Our starting design is an antibody Fv that sits against the strands and loops of a DUF4286 domain-containing protein from Flavobacteriales. Every structure here is modeled, so every effect on binding is a prediction rather than a measurement.

The target: MILYNTTFVVEEKIHDEWFEWLKEEHINDYLKSNCFIGARLGKITSHIEPGAVSYSLQFFSNNELTLDQFKNNFLAEIQQKSLQKYGTQVLAFTSEMDHIGDFS

The starting design: VH: QVQLVQSGAEVKKPGSSVKVSCKASGYFSDKFRVSWVRQAPGQGLEYLGIIIARYDFANYNEKFKGRVTITADKSTSTAYMELSSLRSEDTAVYYCARSEGRTEGSRDDSLVWGQGTMVTVSS VL: DVVMTQSPLSLPVTLGQPASISCRSSQSLVGSDGRTLLYWFQQRPGQSPRRLIYEASNRDSGVPDRFSGSGSGTDFTLKISRVEAEDVGVYYCMQYDFFRYTFGQGTKLEIK

The two are predicted to dock like this:
Amino acid sequence: MILYNTTFVVEEKIHDEWFEWLKEEHINDYLKSNCFIGARLGKITSHIEPGAVSYSLQFFSNNELTLDQFKNNFLAEIQQKSLQKYGTQVLAFTSEMDHIGDFS
Amino acid sequence: QVQLVQSGAEVKKPGSSVKVSCKASGYFSDKFRVSWVRQAPGQGLEYLGIIIARYDFANYNEKFKGRVTITADKSTSTAYMELSSLRSEDTAVYYCARSEGRTEGSRDDSLVWGQGTMVTVSS
Amino acid sequence: DVVMTQSPLSLPVTLGQPASISCRSSQSLVGSDGRTLLYWFQQRPGQSPRRLIYEASNRDSGVPDRFSGSGSGTDFTLKISRVEAEDVGVYYCMQYDFFRYTFGQGTKLEIK
């Protein structure tokens, strides 16, 4: 399982509008691709950029092939929607992680 | 003390471009950010933009309508500011300033200024 | 966006007397984390600016204790308890918000 993480750094002034759009449209655009089996959203509360609110949004993909299909066929359109609507008021930084295990 | 060393003074004709460099001693981290500020003779400080090396991201003051471009070369610890379509009102001292990724003062993240670069725009 | 307004713009002061500089922002400078991103700079004649105060009230390293910052929300003050000859210069307030700086107009401090 591969974690496809996006860290968002969002201008405070547009946060409430952006967050509603994130939940109601943007997350669903990822899930409609059928390349992810789920998602996790967390608010980042430490080391915050001044004037910003930050989030980590992680999508779970079964394997590298499925994630590559997402990146090749869906990602550009999804990123373009965000750029058109919010421009530089929302910064997004992606990272990919292999899931190693859960411990308790 | 970190030092920022800027390129030398320039005299330019209206309509041309200028590119000012800003080299940092000990600037090896992608967490560094460099801001550019100018000061016309007898006037106050005016913000031009910032580059965040970690994100490869630049943000600009909208007043310049795309005339300013800010870049960085991490391998040489040098930031650049280019201002195009120069006018006489662009005559100013141009400063670079650096911080350690955040502007909060709980650490050694003071805003360090370069010595300034005089750019004169005249026909 | 944010407008920073300083007063007075010119401040003649007698040596040894106090000085006070006001800065007002068009909107609150308190971030969601409770920090107030207001800064004071000193620019001596012929020199680059130097930071004096960070986050409204904290003195930078090496800044004499005769300098103090106060205020919150939209109204801020820089005070010099006893003006010395070396304090001549222009003082700027500045705010930082989401990768952008905005300066006040500056206050020129001169000795009478």

Numbering is sequential along each chain, and binder residues are marked heavy or light. Light F98, in CDR-L3, nestles among target V9, V10, E11, G51, A52 and Q89, making a backbone hydrogen bond with P50. Heavy Y55 meets target F93, while heavy F57 and light F99 cover target L91. Target E49 forms a salt bridge with heavy R33 and a hydrogen bond with light Y96. Light S32 and D97 lie by the target loop around E12.

Would you call heavy F32->D, heavy S106->E and light S32->R, taken together, a gain or a loss for binding? A predicted loss. Light S32 hydrogen-bonds to target E12; the arginine keeps only the backbone bond, but lies along target E12 and H15 and forms a salt bridge with D16. Neither heavy position makes a lasting contact. Meanwhile light F98 loses its backbone bond to target P50, which may outweigh the new charge pair. The starting design remains the current lead.

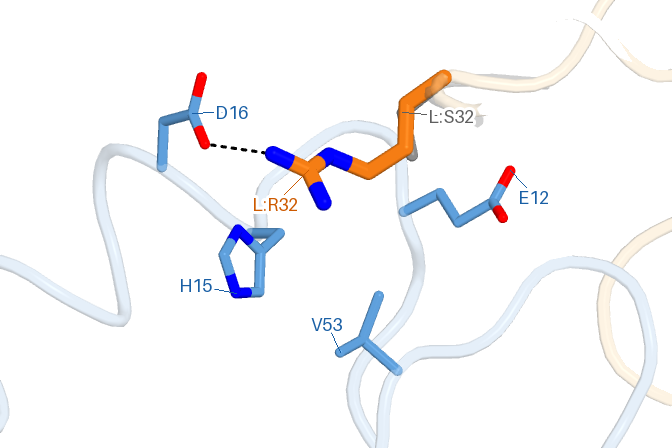
Light S32->R near target E12, H15 and D16, with the old binder laid onto the new pose, the old side chain gray, the new one orange and target residues blue. In every panel, a dashed line is a polar contact in that particular model; the text counts only contacts that most of the models share.

Do heavy T103->S, light L37->Y and light D97->Y damage the interface? No, they are predicted to benefit binding. Light D97 holds a negative charge beside target E11 and E12. Tyrosine removes that repulsion, hydrogen-bonds to target E11 and the backbone of K13, and rests against G51. Light Y37 touches target P50 as the leucine does, and heavy S103 just grazes target H47. Light position 97 offers the clearest explanation, although this candidate does not isolate it. All three substitutions go forward.

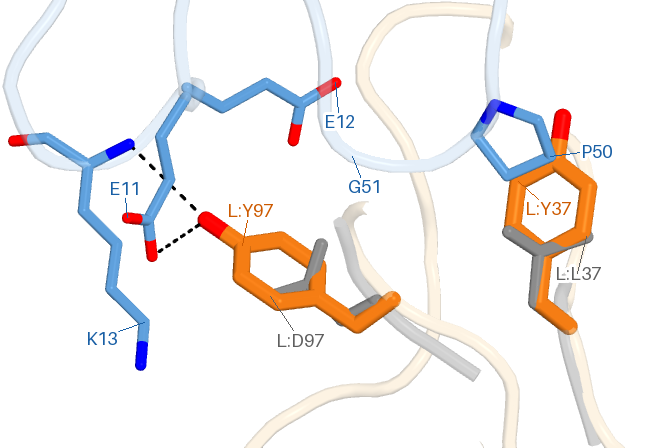
Light D97->Y and L37->Y with target E11, E12, K13, P50 and G51.

After heavy F32->D and light D33->E, how well does the antibody bind? Better than before, according to the model. The glutamate, one carbon longer, reaches target E12, where the aspartate has no stable partner. Heavy position 32 stays out of contact. The pose also shifts: heavy K31 and E100 engage target H47, heavy Y55 reaches target T7, and light S32 loses its side-chain bond to target E12. Bringing acids together is an unlikely source of gain, so the shift may matter more. Both substitutions join the current lead.

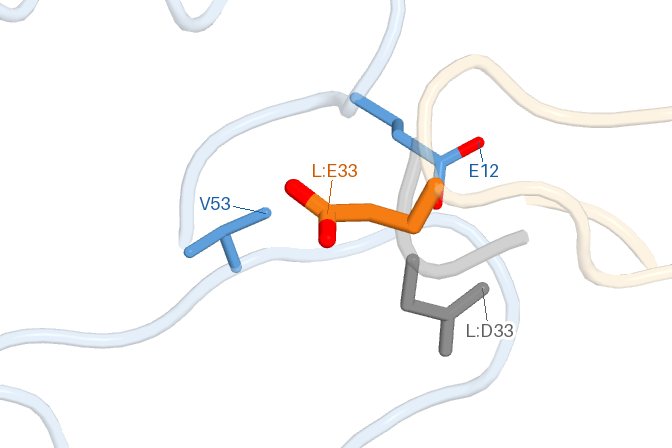
Light D33->E with target E12 and V53, the old binder superimposed on the new pose.

Would heavy E104->Y, light S32->R and light F98->T be a gain or a loss? A computed loss, in a different pose. In the current lead, heavy E104 pairs with target K43 and bonds to the backbone of T45, while light F98 fills its niche around target V9. In the candidate, heavy Y104 meets target I100, light R32 pairs with target D68 and E96, and light T98 only brushes target N62 and T66. Removing a charge pair and a large ring together probably releases the original site. We keep none of these.

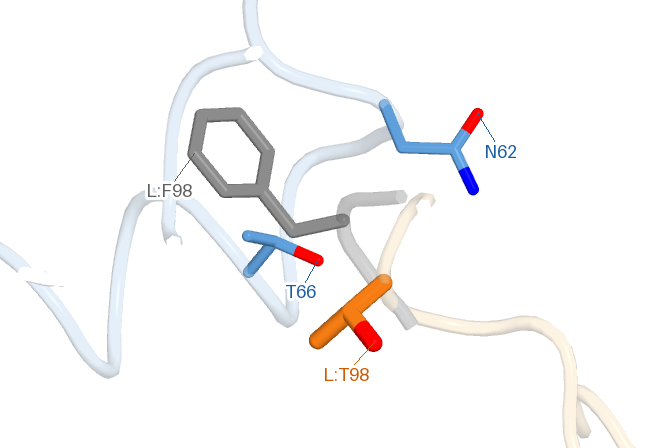
Light F98->T with target N62 and T66, the old binder laid onto the new pose.

What do heavy Y55->I, light S32->H and light F99->R do to affinity? They lower the predicted affinity sharply. The candidate cannot be placed reliably, so we can reason only from the old contacts: heavy Y55 against target T7, V9 and F93, light F99 against target E49 and L91, and the light S32 backbone bonded to target E12. Trading rings for a smaller side chain and a charged one plausibly spoils this largely nonpolar contact. The current lead stands.

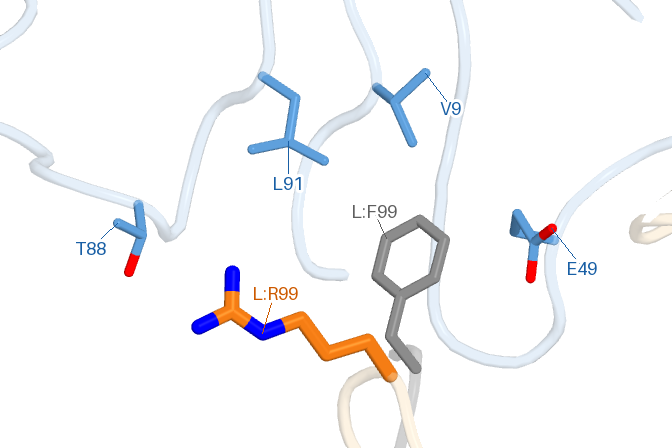
Light F99->R with target V9, E49, T88 and L91, the variant laid onto the earlier design's pose.

Do heavy E100->Q and light Y97->H hurt binding? Yes, in the model they do. Histidine keeps the hydrogen bond to target E11 and the contact with G51, but loses the tyrosine's packing against E11 and E12 and its bond to the K13 backbone. The smaller ring may not span this loop. Heavy Q100 also lets go of target H47, and heavy R102 loses its backbone bond with target I48, so either substitution could contribute. Both are dropped.

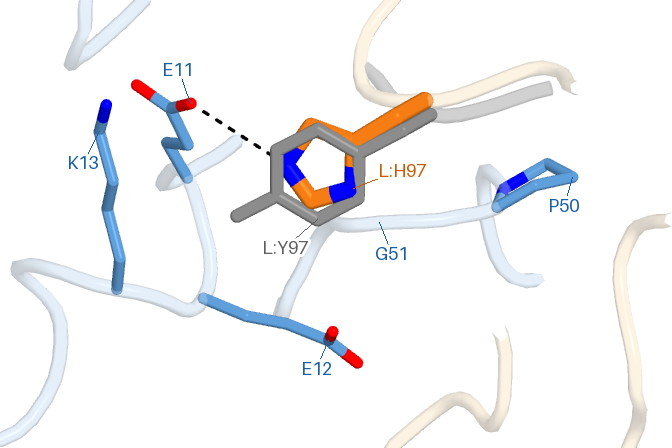
Light Y97->H with target E11, E12, K13, P50 and G51.

In your view, is the candidate with heavy R33->T and light T36->I a gain or a loss? Seemingly a gain, as modeled. Threonine gives up the arginine's salt bridge and scarcely reaches target E49, while light position 36 has no stable contact either way. Light S32 regains its side-chain bond to target E12, but light E33 leaves that residue and light Y37 loses a bond to the target G51 backbone. The contacts do not explain this improvement. Both substitutions enter the current lead.

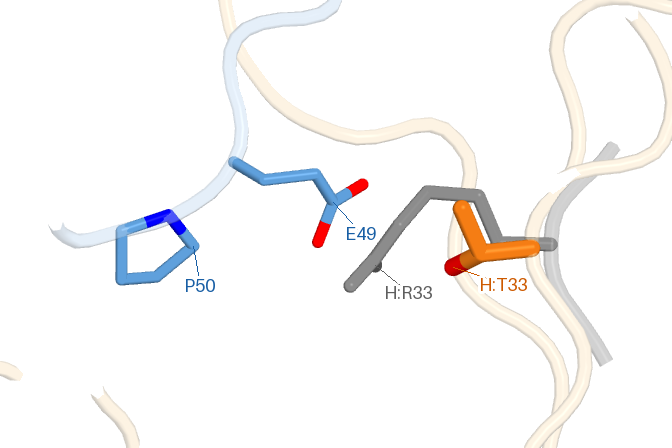
Heavy R33->T with target E49 and P50.

Can you tell whether heavy K31->D and G101->M damage the interface? Binding is expected to hold. The aspartate loses the lysine's contact with target H47, while methionine settles against target E49, which glycine only skims. Heavy Y55 trades target T7 for L91 and A92. These gains and losses may roughly cancel, and the current lead stays.

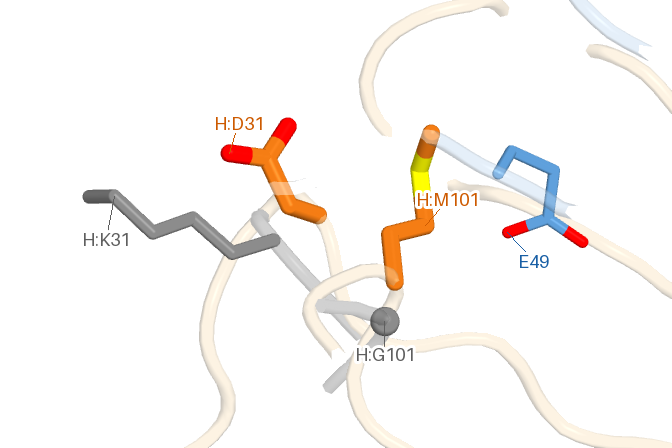
Heavy G101->M and K31->D with target E49, the old binder superimposed on the new pose.

How well does the antibody bind after heavy A53->L, heavy R54->I and light S32->R? About as well as before, by prediction. Heavy position 53 stays clear of the target, and isoleucine forfeits the bond from heavy R54 to the target H47 backbone. Light R32 exchanges the serine's hold on target E12 for a bond to the K13 backbone and a salt bridge with D16. That looks like an even trade, and nothing is carried forward.

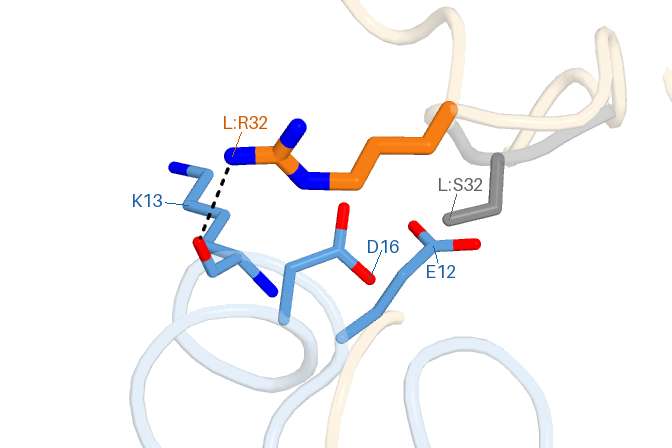
Light S32->R with target E12, K13 and D16.

Would heavy R54->I, heavy G101->M and light S32->R be a gain or a loss? Neither, the model suggests. Heavy I54 again loses target H47, and this time heavy M101 finds no lasting partner. Light R32 keeps the backbone bond to target E12, touches H15 and pairs with D16. That salt bridge has now appeared repeatedly without a net gain, though always alongside other substitutions. We keep the current lead.

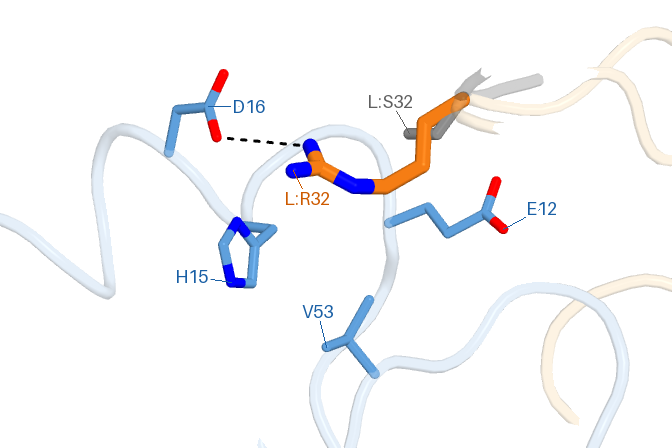
Light S32->R with target E12, H15, D16 and V53.

What happens to affinity with heavy K31->S, light V30->L and light Y97->D? The computed affinity falls. Heavy S31 keeps contact with target H47 and adds a hydrogen bond, and light position 30 remains off the interface. Light D97, however, gives up the tyrosine's packing and hydrogen bonds and returns a negative charge to the neighborhood of target E11. That is the likeliest cause, and the candidate is set aside.

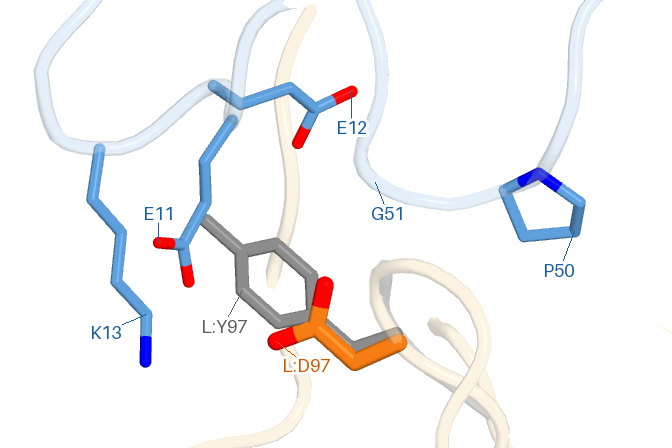
Light Y97->D with target E11, E12, K13, P50 and G51.

Do heavy E104->N and light Y97->K hurt binding? Yes, the predicted loss is large. You might expect lysine to suit target E11 and E12, yet it pairs with neither and only grazes P50 and G51. Heavy N104 loses the glutamate's salt bridge to target K43 and its hold on T45 and I48, and the pose shifts. Weakening both CDR3 loops at once may account for the size of the drop. Neither substitution is kept.

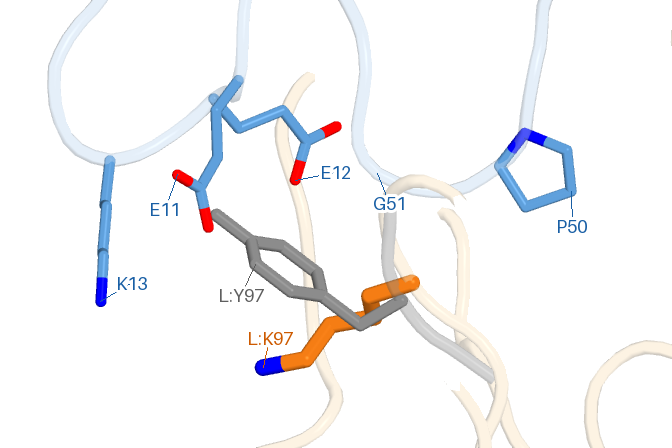
Light Y97->K with target E11, E12, K13, P50 and G51.

Would you judge heavy I52->V with heavy L111->V a gain or a loss? A wash, as computed. Both trim a nonpolar side chain that makes no sustained target contact before or after. Heavy R102 loses a backbone bond with target H47, and light S32 a bond to target E12, apparently at little cost. The current lead is unchanged.

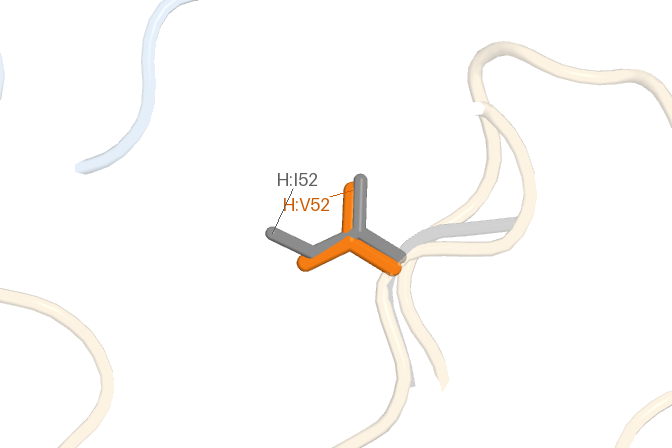
Heavy I52->V, with no target residue close enough to be drawn.

Do heavy S103->T and light Y37->L damage the interface? Yes, modeled binding suffers. Both restore starting residues. In the current lead, light Y37 hydrogen-bonds to target E12 and lies across E12, P50 and G51; leucine, shorter and without a hydroxyl, keeps only P50. Heavy T103 loses the serine's faint touch along target T45 to I48. The tyrosine looks like the greater loss, but both reversions are discarded.

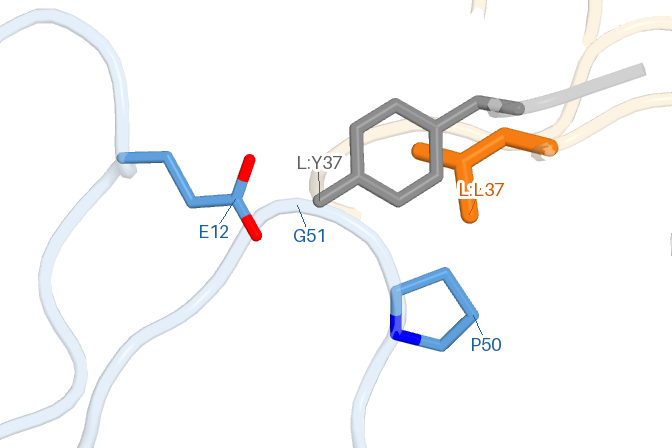
Light Y37->L with target E12, P50 and G51.

After heavy K31->D and I52->V, how well does the antibody bind? We expect about as well as before. Here the aspartate retains the lysine's contact with target H47 and adds a hydrogen bond, while heavy E100 loses its own bond to that histidine. Heavy V52 stays out of contact. Heavy position 31 seems to tolerate either charge, and the current lead remains.

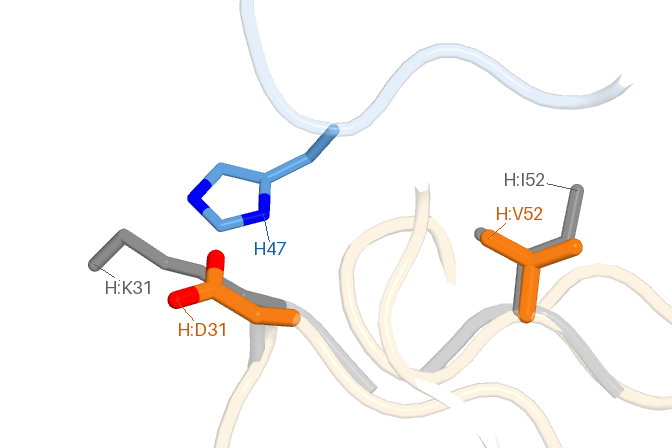
Heavy K31->D and I52->V with target H47.

Would heavy E100->K and S103->T be a gain or a loss? Neither one is predicted. Heavy K100 loses the backbone bond to target H47, while heavy T103 leaves the target loop around H47 to meet V9. Neither is adopted. Tolerance here suggests that the earlier losses involving these positions owe more to the accompanying substitutions, light Y97->H and Y37->L.

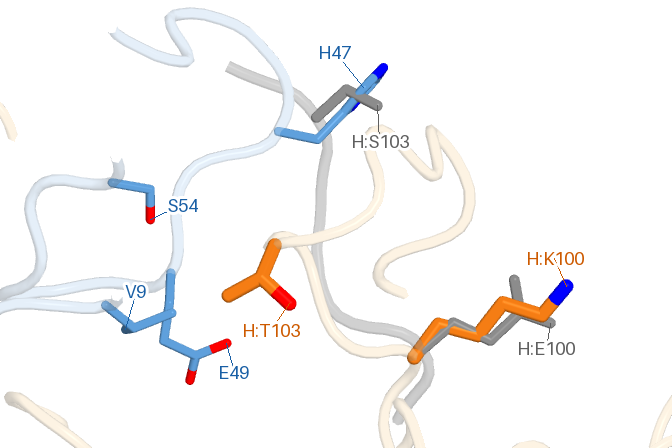
Heavy S103->T and E100->K with target V9, H47, E49 and S54, the old binder laid onto the new pose.

The best design overall carries heavy F32->D, R33->T and T103->S with light D33->E, T36->I, L37->Y and D97->Y. It is predicted to bind far better than the start, and its interface is modeled with confidence.

Its sequence: VH: QVQLVQSGAEVKKPGSSVKVSCKASGYFSDKDTVSWVRQAPGQGLEYLGIIIARYDFANYNEKFKGRVTITADKSTSTAYMELSSLRSEDTAVYYCARSEGRSEGSRDDSLVWGQGTMVTVSS VL: DVVMTQSPLSLPVTLGQPASISCRSSQSLVGSEGRIYLYWFQQRPGQSPRRLIYEASNRDSGVPDRFSGSGSGTDFTLKISRVEAEDVGVYYCMQYYFFRYTFGQGTKLEIK

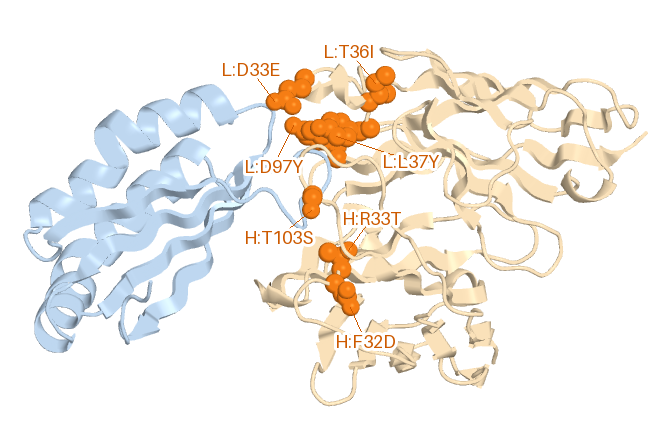
The whole final complex, with the target pale blue, the binder pale orange and side chains that differ from the start as orange spheres.

So what does this target want from a binder? The predictions favor aromatic side chains over its strands: heavy Y55 and F57 with light F98 and F99, together covering target T7, V9, L91 and F93. Around target E11, E12 and G51, they favor tyrosines at light 37 and 97, which offer both a ring for packing and a hydrogen bond. Serine suffices at light 32. Along target K43 to I48, they favor glutamate at heavy 104 for its salt bridge, supported by backbone bonds from CDR-H3. Heavy 31, 52, 54, 100 and 101 appear more forgiving, and the salt bridge from heavy 33 is dispensable.

The predictions argue against an acid, a lysine or a smaller ring at light 97, against leucine at light 37, and against giving up the central aromatics or heavy E104. Because every candidate combines substitutions, each of these preferences remains an inference.